Mutating a minibinder against norsolorinic acid ketoreductase

The target is norsolorinic acid ketoreductase from Botryosphaeriaceae.

Target sequence: MAQTYLVTGAARGIGFGLVEALVQRPGVTVVAAIRDITKREGVESLNAKAAEGSKVVAVQIRAGDPDDAQALPATLLENGIEHLDVVIANAGISNYYGTAATTPLEQFRDHFEINTIGLVALFQPVLPFLEKSKHPVLVYVSTAVASMGRPFPLLSSAYGASKAAGNFIITKISQENPKLIAFAISPGWVQTDMGNMGAKSAGLEAAPETLEASVSGILNRVDNATLEKDGGKFKDYKEDDIPW

Starting binder: MSTQEIVKELKEIYKEKGVEEALKYIQENNVSAEDVFQFIIAVANDEDLAEDAGEDFAKLVKLFPEIKEELIPVLEFLAMEGFDHAQGYLKEIR

Computed backbone of the complex, before any changes:
Amino acid sequence: MAQTYLVTGAARGIGFGLVEALVQRPGVTVVAAIRDITKREGVESLNAKAAEGSKVVAVQIRAGDPDDAQALPATLLENGIEHLDVVIANAGISNYYGTAATTPLEQFRDHFEINTIGLVALFQPVLPFLEKSKHPVLVYVSTAVASMGRPFPLLSSAYGASKAAGNFIITKISQENPKLIAFAISPGWVQTDMGNMGAKSAGLEAAPETLEASVSGILNRVDNATLEKDGGKFKDYKEDDIPW
Amino acid sequence: MSTQEIVKELKEIYKEKGVEEALKYIQENNVSAEDVFQFIIAVANDEDLAEDAGEDFAKLVKLFPEIKEELIPVLEFLAMEGFDHAQGYLKEIR
Repeated sequence: MAQTYLVTGAARGIGFGLVEALVQRPGVTVVAAIRDITKREGVESLNAKAAEGSKVVAVQIRAGDPDDAQALPATLLENGIEHLDVVIANAGISNYYGTAATTPLEQFRDHFEINTIGLVALFQPVLPFLEKSKHPVLVYVSTAVASMGRPFPLLSSAYGASKAAGNFIITKISQENPKLIAFAISPGWVQTDMGNMGAKSAGLEAAPETLEASVSGILNRVDNATLEKDGGKFKDYKEDDIPW
Repeated sequence: MSTQEIVKELKEIYKEKGVEEALKYIQENNVSAEDVFQFIIAVANDEDLAEDAGEDFAKLVKLFPEIKEELIPVLEFLAMEGFDHAQGYLKEIR
């Protein structure tokens, strides 16, 4: 049973929800990696919900800052954390929407720095900790719009490209580390008709809008992960494989 | 100024001085509707600014109603992907 979790992008959204759900499991330590450590009280307040023997430990990881990631091993050891069972790479940005023709090059660079390089910068220092787990899991929180096999008509060139590059890296991590269950996951509900999720045909408002559904689905995937089913795959949070 | 420079400037003004000063900057500097659209998306993705921004977005959309048609699908997608507050934004701008 997994005892140690690290979640990046933990200050809000899915990341915060993951920490909140995990800390309510008995006997677990949840490392909540946040961009701005001066705001650690937000995630540390979740200790009020902690089950028996569980806690949240706040650390700073600014995605795209290699110094923060390089300092992480020492911080983990100082907090008595000598292994990691699960790492959820959730930190990312999606803060520009335009076509490939019109998107400023700096937007591509910024999205790659956070969403792609940020994954590798995190992975390198945590790999030794994952290697000490009996059942190590690495999850890259990706997006359905990164699928080249099922393209969506959204102006997400920088975001989509950066996550597709991270998806490729997950496949390499999986191949290179055969005992590590490494996979990418889309946090939204299945990419059935994302164009239909516009005004009139988005009759599924409850499913994709509830943090609880995404959090539960991601954790269900993590809890039931196997090399055979999940290693090197792109999943949605419910059950299905997404085409690359 | 590039879109990225304008958005960065607007985010700093919004953070320090609020939406009314951002609106003033937009009007005084003839900031385009496209740049305002990207500013909204940038704020929606900023963990320090995203909370309670919905009423402010409504004011921006009133100034540039032409962005609404493109903005709604993006906010719906962000909500689907688990980005906080996007449903609240949709309520304010629809």

All structures and effects below are computed predictions, and none has been checked by experiment.

Candidate 1 is Q38N+N45Q. Binder Gln38 packs against target Tyr96 and hydrogen-bonds to the Tyr97 backbone, while binder Asn45 bonds to target Arg12 and Ser94. By the model, the candidate is less likely to bind. Asn38 keeps its bond, but the pose shifts, Gln45 loses its bonds and binder Asp48 loses its salt bridge to target Arg35. Those polar losses may explain the drop.

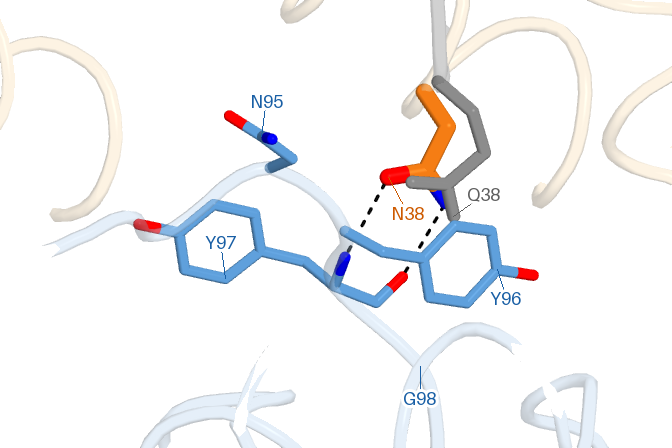
Q38N near target Tyr96 and Tyr97, with the old side chain gray, the new one orange and target residues blue. Each close-up shows one of several predicted models, with close polar atoms joined by dashes; the text goes by what most predictions agree on, which may be fewer bonds.

Candidate 2, Q38N+F83N, pairs the same shortening of Gln38 with a change at binder Phe83, which grazes target Arg12 and Ser94. The predicted chance of binding is about the same, so the parent sequence stays. Asn38 reproduces the glutamine's contacts, suggesting that either amide can serve, and Asn83 remains peripheral.

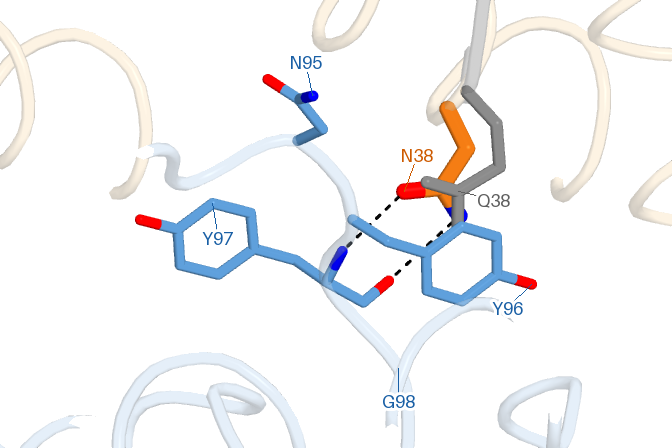
Q38N beside target Asn95, Tyr96 and Tyr97.

Candidate 3 carries F37V+D84M. Binder Phe37 rests against target Tyr97, and binder Asp84 touches target Arg12 and bonds to the Gly13 backbone. The model finds binding far less likely and cannot place the binder reliably. Reduced cover for Tyr97, the loss of a polar contact, or both could be responsible.

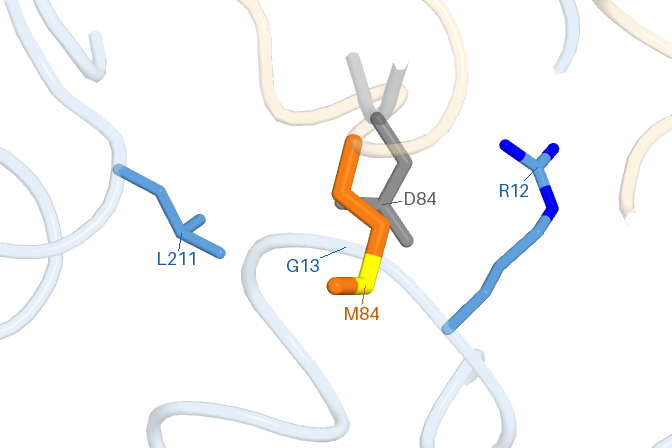
D84M with target Arg12, Gly13 and Leu211.

In candidate 4, V74T+E81K, the mutations replace binder Val74, which packs against target Tyr97, and binder Glu81, which hydrogen-bonds to target Thr143 and Tyr159. Predicted binding becomes much less likely, with no dependable pose. Lysine cannot accept hydrogen bonds from those hydroxyls, and threonine adds polarity beside an aromatic ring; either may hurt.

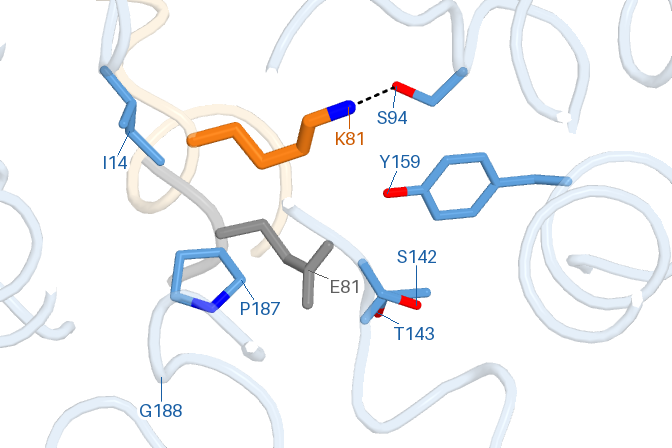
E81K among target Ile14, Thr143, Tyr159 and Pro187.

Candidate 5 is E47D+L78V. Binder Glu47 lies against target Ala11 and Arg12, and binder Leu78 brushes target Ser94 and Tyr97. This pair is less likely to bind, by the model. Asp47 forms a salt bridge with Arg12, but binder Asp48 loses its bridge to target Arg35 and binder Asn45 its bond to Arg12. The shorter acid may gain its partner at its neighbours' expense, though Val78 could also contribute.

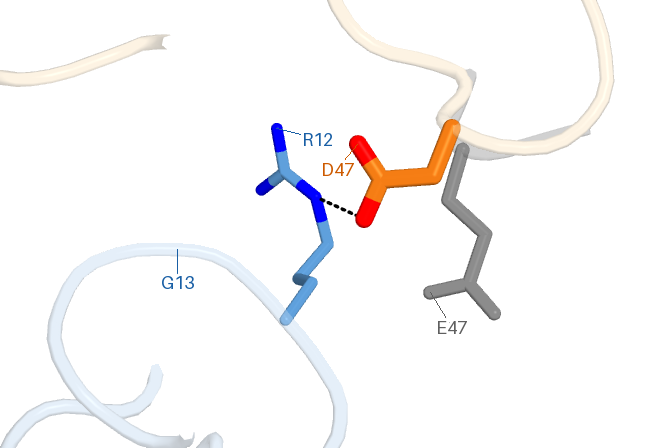
E47D near target Arg12 and Gly13, with the old binder laid onto the new pose.

Candidate 6, E47K+D48S, changes both Glu47 and the adjacent binder Asp48, which forms salt bridges with target Arg35 and Lys39. The model rates it far less likely to bind and yields no trustworthy pose. The loop loses both acids and presents a lysine to a positive patch, so a charge mismatch is plausible.

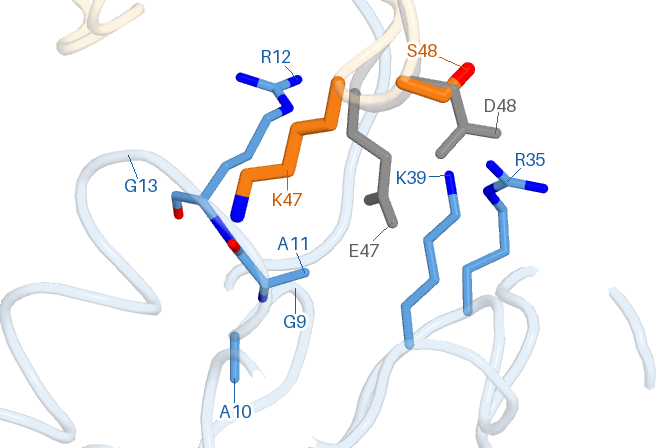
E47K+D48S near target Arg12, Arg35 and Lys39, with the variant laid onto the earlier design's pose.

Candidate 7 combines A42I+E76A. Binder Ala42 only skims target Asn95, as binder Glu76 does target Met197 and Gly198. The modelled likelihood of binding hardly moves, and neither mutation is kept. Ile42 now packs against Asn95 and Ala76 against target Ala202, but this extra packing at the margins apparently adds little.

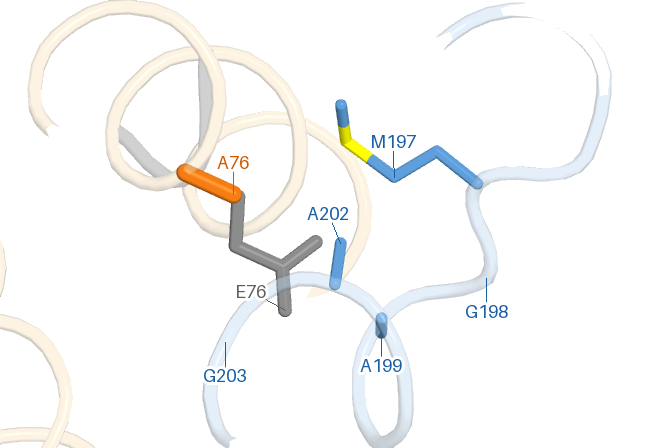
E76A beside target Met197, Gly198 and Ala202.

Candidate 8 is Q4N+R94L. Binder Gln4 touches target Glu106 and hydrogen-bonds to Asp110, while binder Arg94 has no consistent partner. By the model, this candidate is more likely to bind, and it becomes the parent sequence. Asn4 packs against target Pro104 and bonds to Gln107, and Leu94 grazes target Ala202. The shorter amide may fit this edge better, but the two effects cannot be separated.

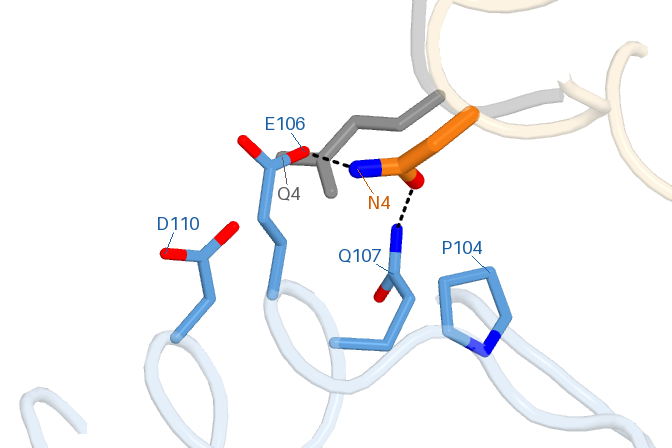
Q4N with target Pro104, Glu106, Gln107 and Asp110.

Candidate 9 introduces F77W+E81Y. Binder Phe77 sits among target Tyr97, Val145, Leu154 and Tyr159, one helical turn from Glu81 and its bonds to target Thr143 and Tyr159. Binding is far less likely in the prediction. Trp77 meets target Thr143, Tyr159 and Trp189 but leaves its other partners, and Tyr81 packs against target Ile14 and Pro187 without the glutamate's bonds. Together the larger rings seem too bulky to preserve the fit.

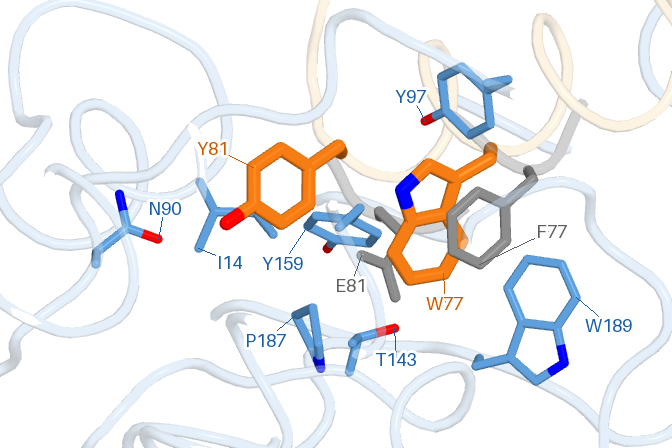
F77W+E81Y among target Ile14, Tyr97, Thr143, Tyr159, Pro187 and Trp189.

Candidate 10, E81Q+D84E, removes the charge from that same Glu81 and lengthens binder Asp84, which bonds to the target's Gly13 backbone. The model considers it less likely to bind. Gln81 makes only glancing contacts, and Glu84 finds no stable partner. Since the similarly shaped amide misses the bonds to target Thr143 and Tyr159, the carboxylate itself probably matters.

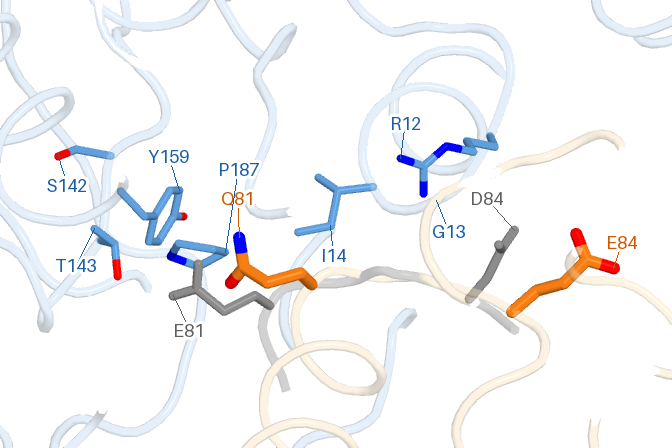
E81Q+D84E near target Gly13, Ile14, Thr143 and Tyr159.

Candidate 11 is E81L+L90W, replacing the hydrogen-bonding Glu81 along with binder Leu90, which brushes target Leu204. The computed chance of binding falls sharply. Leu81 sits loosely near target Ile14, Tyr159 and Pro187, while Trp90 just reaches target Gly203. Leucine offers the target's hydroxyls no partner, a likely cause, though the tryptophan may share the blame.

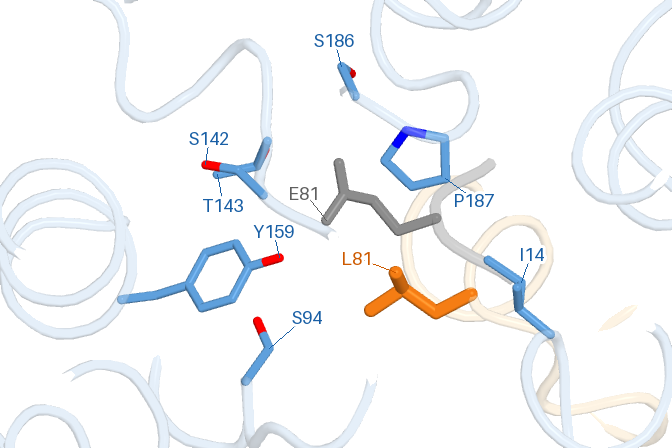
E81L with target Ile14, Thr143, Tyr159 and Pro187.

Candidate 12 carries I72V+F77L. Binder Ile72 has no lasting target contact, whereas Phe77 occupies the hydrophobic patch around target Tyr97 and Leu154. It is about as likely to bind as the parent sequence, by the model, and is not adopted. Leu77 keeps target Tyr97, Val145 and Leu154 but loses Tyr159, and Val72 grazes target Met197. An aromatic ring therefore seems optional at position 77.

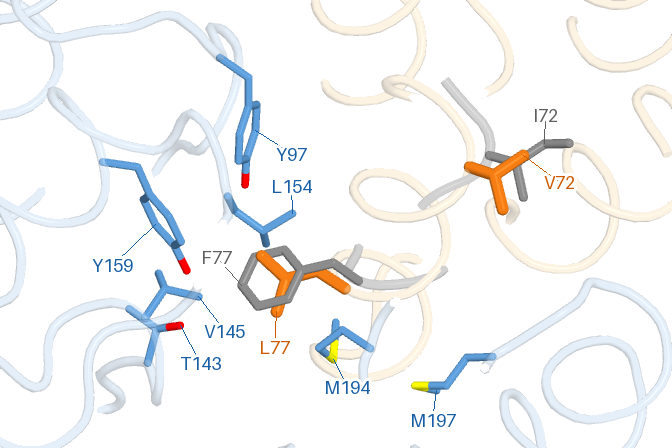
I72V+F77L near target Tyr97, Val145, Leu154 and Met197.

Candidate 13 is N45Q+F83N. Binder Asn45 packs against target Ser94 and Asn95 and bonds to the Ser94 backbone, while Phe83 lightly touches target Arg12 and Ser94. The model makes binding more likely, so this becomes the parent sequence. Gln45 bonds to Ser94 and, through its own backbone, to Arg12, and binder Glu81 gains packing against target Pro187. These gains may outweigh the lost bonds from binder Asp84 and Gln87. Neither mutation helped when paired with Q38N in the starting binder, so the benefit appears to depend on context.

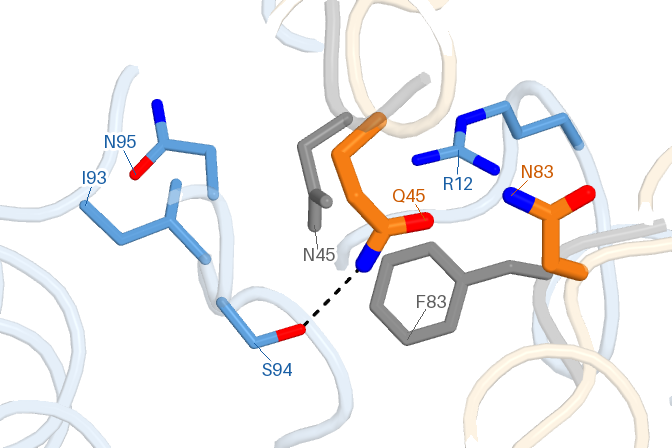
N45Q+F83N beside target Arg12, Ser94 and Asn95.

Candidate 14 combines Q38N+Q87Y. Binder Gln38 still contacts target Tyr96 and the Tyr97 backbone, and binder Gln87 now lacks a regular partner. The result is less likely to bind, by the model. Asn38 retains its contacts and Tyr87 adds packing against target Met197, Ala206 and Ala207, so the contacts leave the decline unexplained.

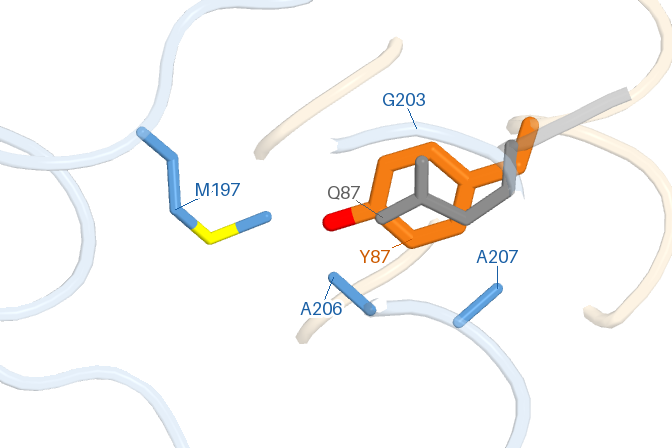
Q87Y with target Met197, Ala206 and Ala207.

Candidate 15 is N4E+I41Q. Binder Asn4 contacts target Pro104 and Gln107, and binder Ile41 packs against target Asn95 and Tyr97. Binding looks far less likely to the model, which settles on no reliable pose. Glu4 could be repelled by target Glu106 and Asp110, and Gln41 puts a polar group where a hydrocarbon met the tyrosine.

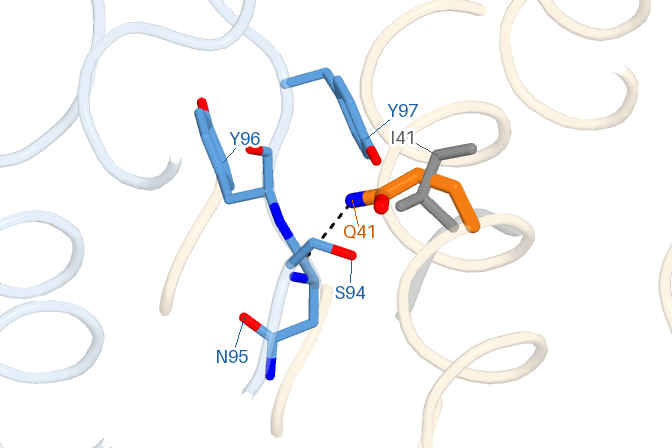
I41Q beside target Ser94, Asn95 and Tyr97.

Candidate 16, I41V+V74D, alters binder Ile41 and Val74, both of which lean on target Tyr97. By the model it is much less likely to bind, and its placement is uncertain. Valine shortens one hydrophobic contact and aspartate brings charge to the other, probably disrupting the packing around the ring.

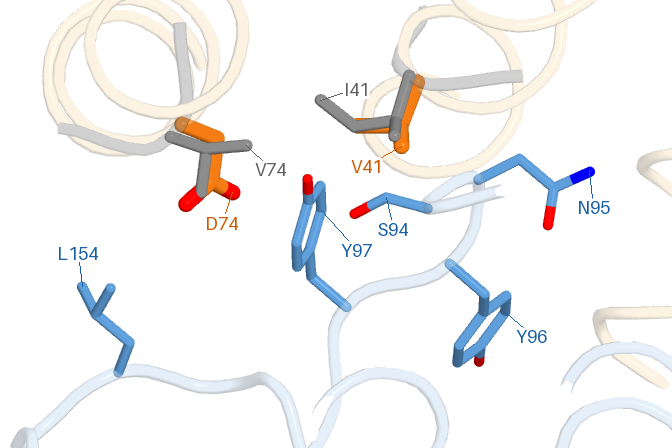
I41V+V74D with target Asn95, Tyr97 and Leu154.

The best design is candidate 13, carrying Q4N+N45Q+F83N+R94L. By the model it is far more likely to bind than the starting binder, and its interface is predicted with confidence.

Final binder: MSTNEIVKELKEIYKEKGVEEALKYIQENNVSAEDVFQFIIAVAQDEDLAEDAGEDFAKLVKLFPEIKEELIPVLEFLAMEGNDHAQGYLKEIL

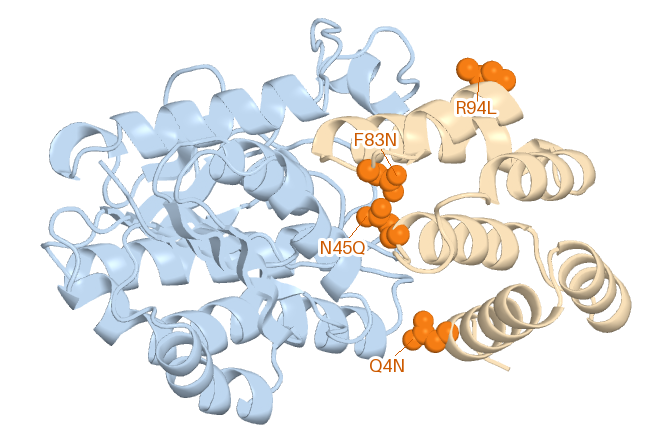
The whole final complex, with the target pale blue, the binder pale orange and side chains that differ from the start as orange spheres.

The predictions favor a hydrophobic cluster around target Tyr97, supplied by binder Phe37, Ile41, Val74, Phe77 and Leu78, with phenylalanine or leucine at 77 also reaching target Val145 and Leu154. They favor glutamate at binder position 81 for the hydroxyls of target Thr143 and Tyr159, and acids at binder 47 and 48 facing the basic patch of target Arg12, Arg35 and Lys39. Neutral amides suit binder positions 4, 38 and 45, bonding respectively to target Gln107, the Tyr97 backbone and Ser94.

Although mutations always came in pairs, the predictions argue against replacing binder Glu81, enlarging positions 77 and 81 together, making the cluster around target Tyr97 smaller and more polar, or putting positive charge in the acidic loop. Extra packing at the rim brings no evident predicted benefit.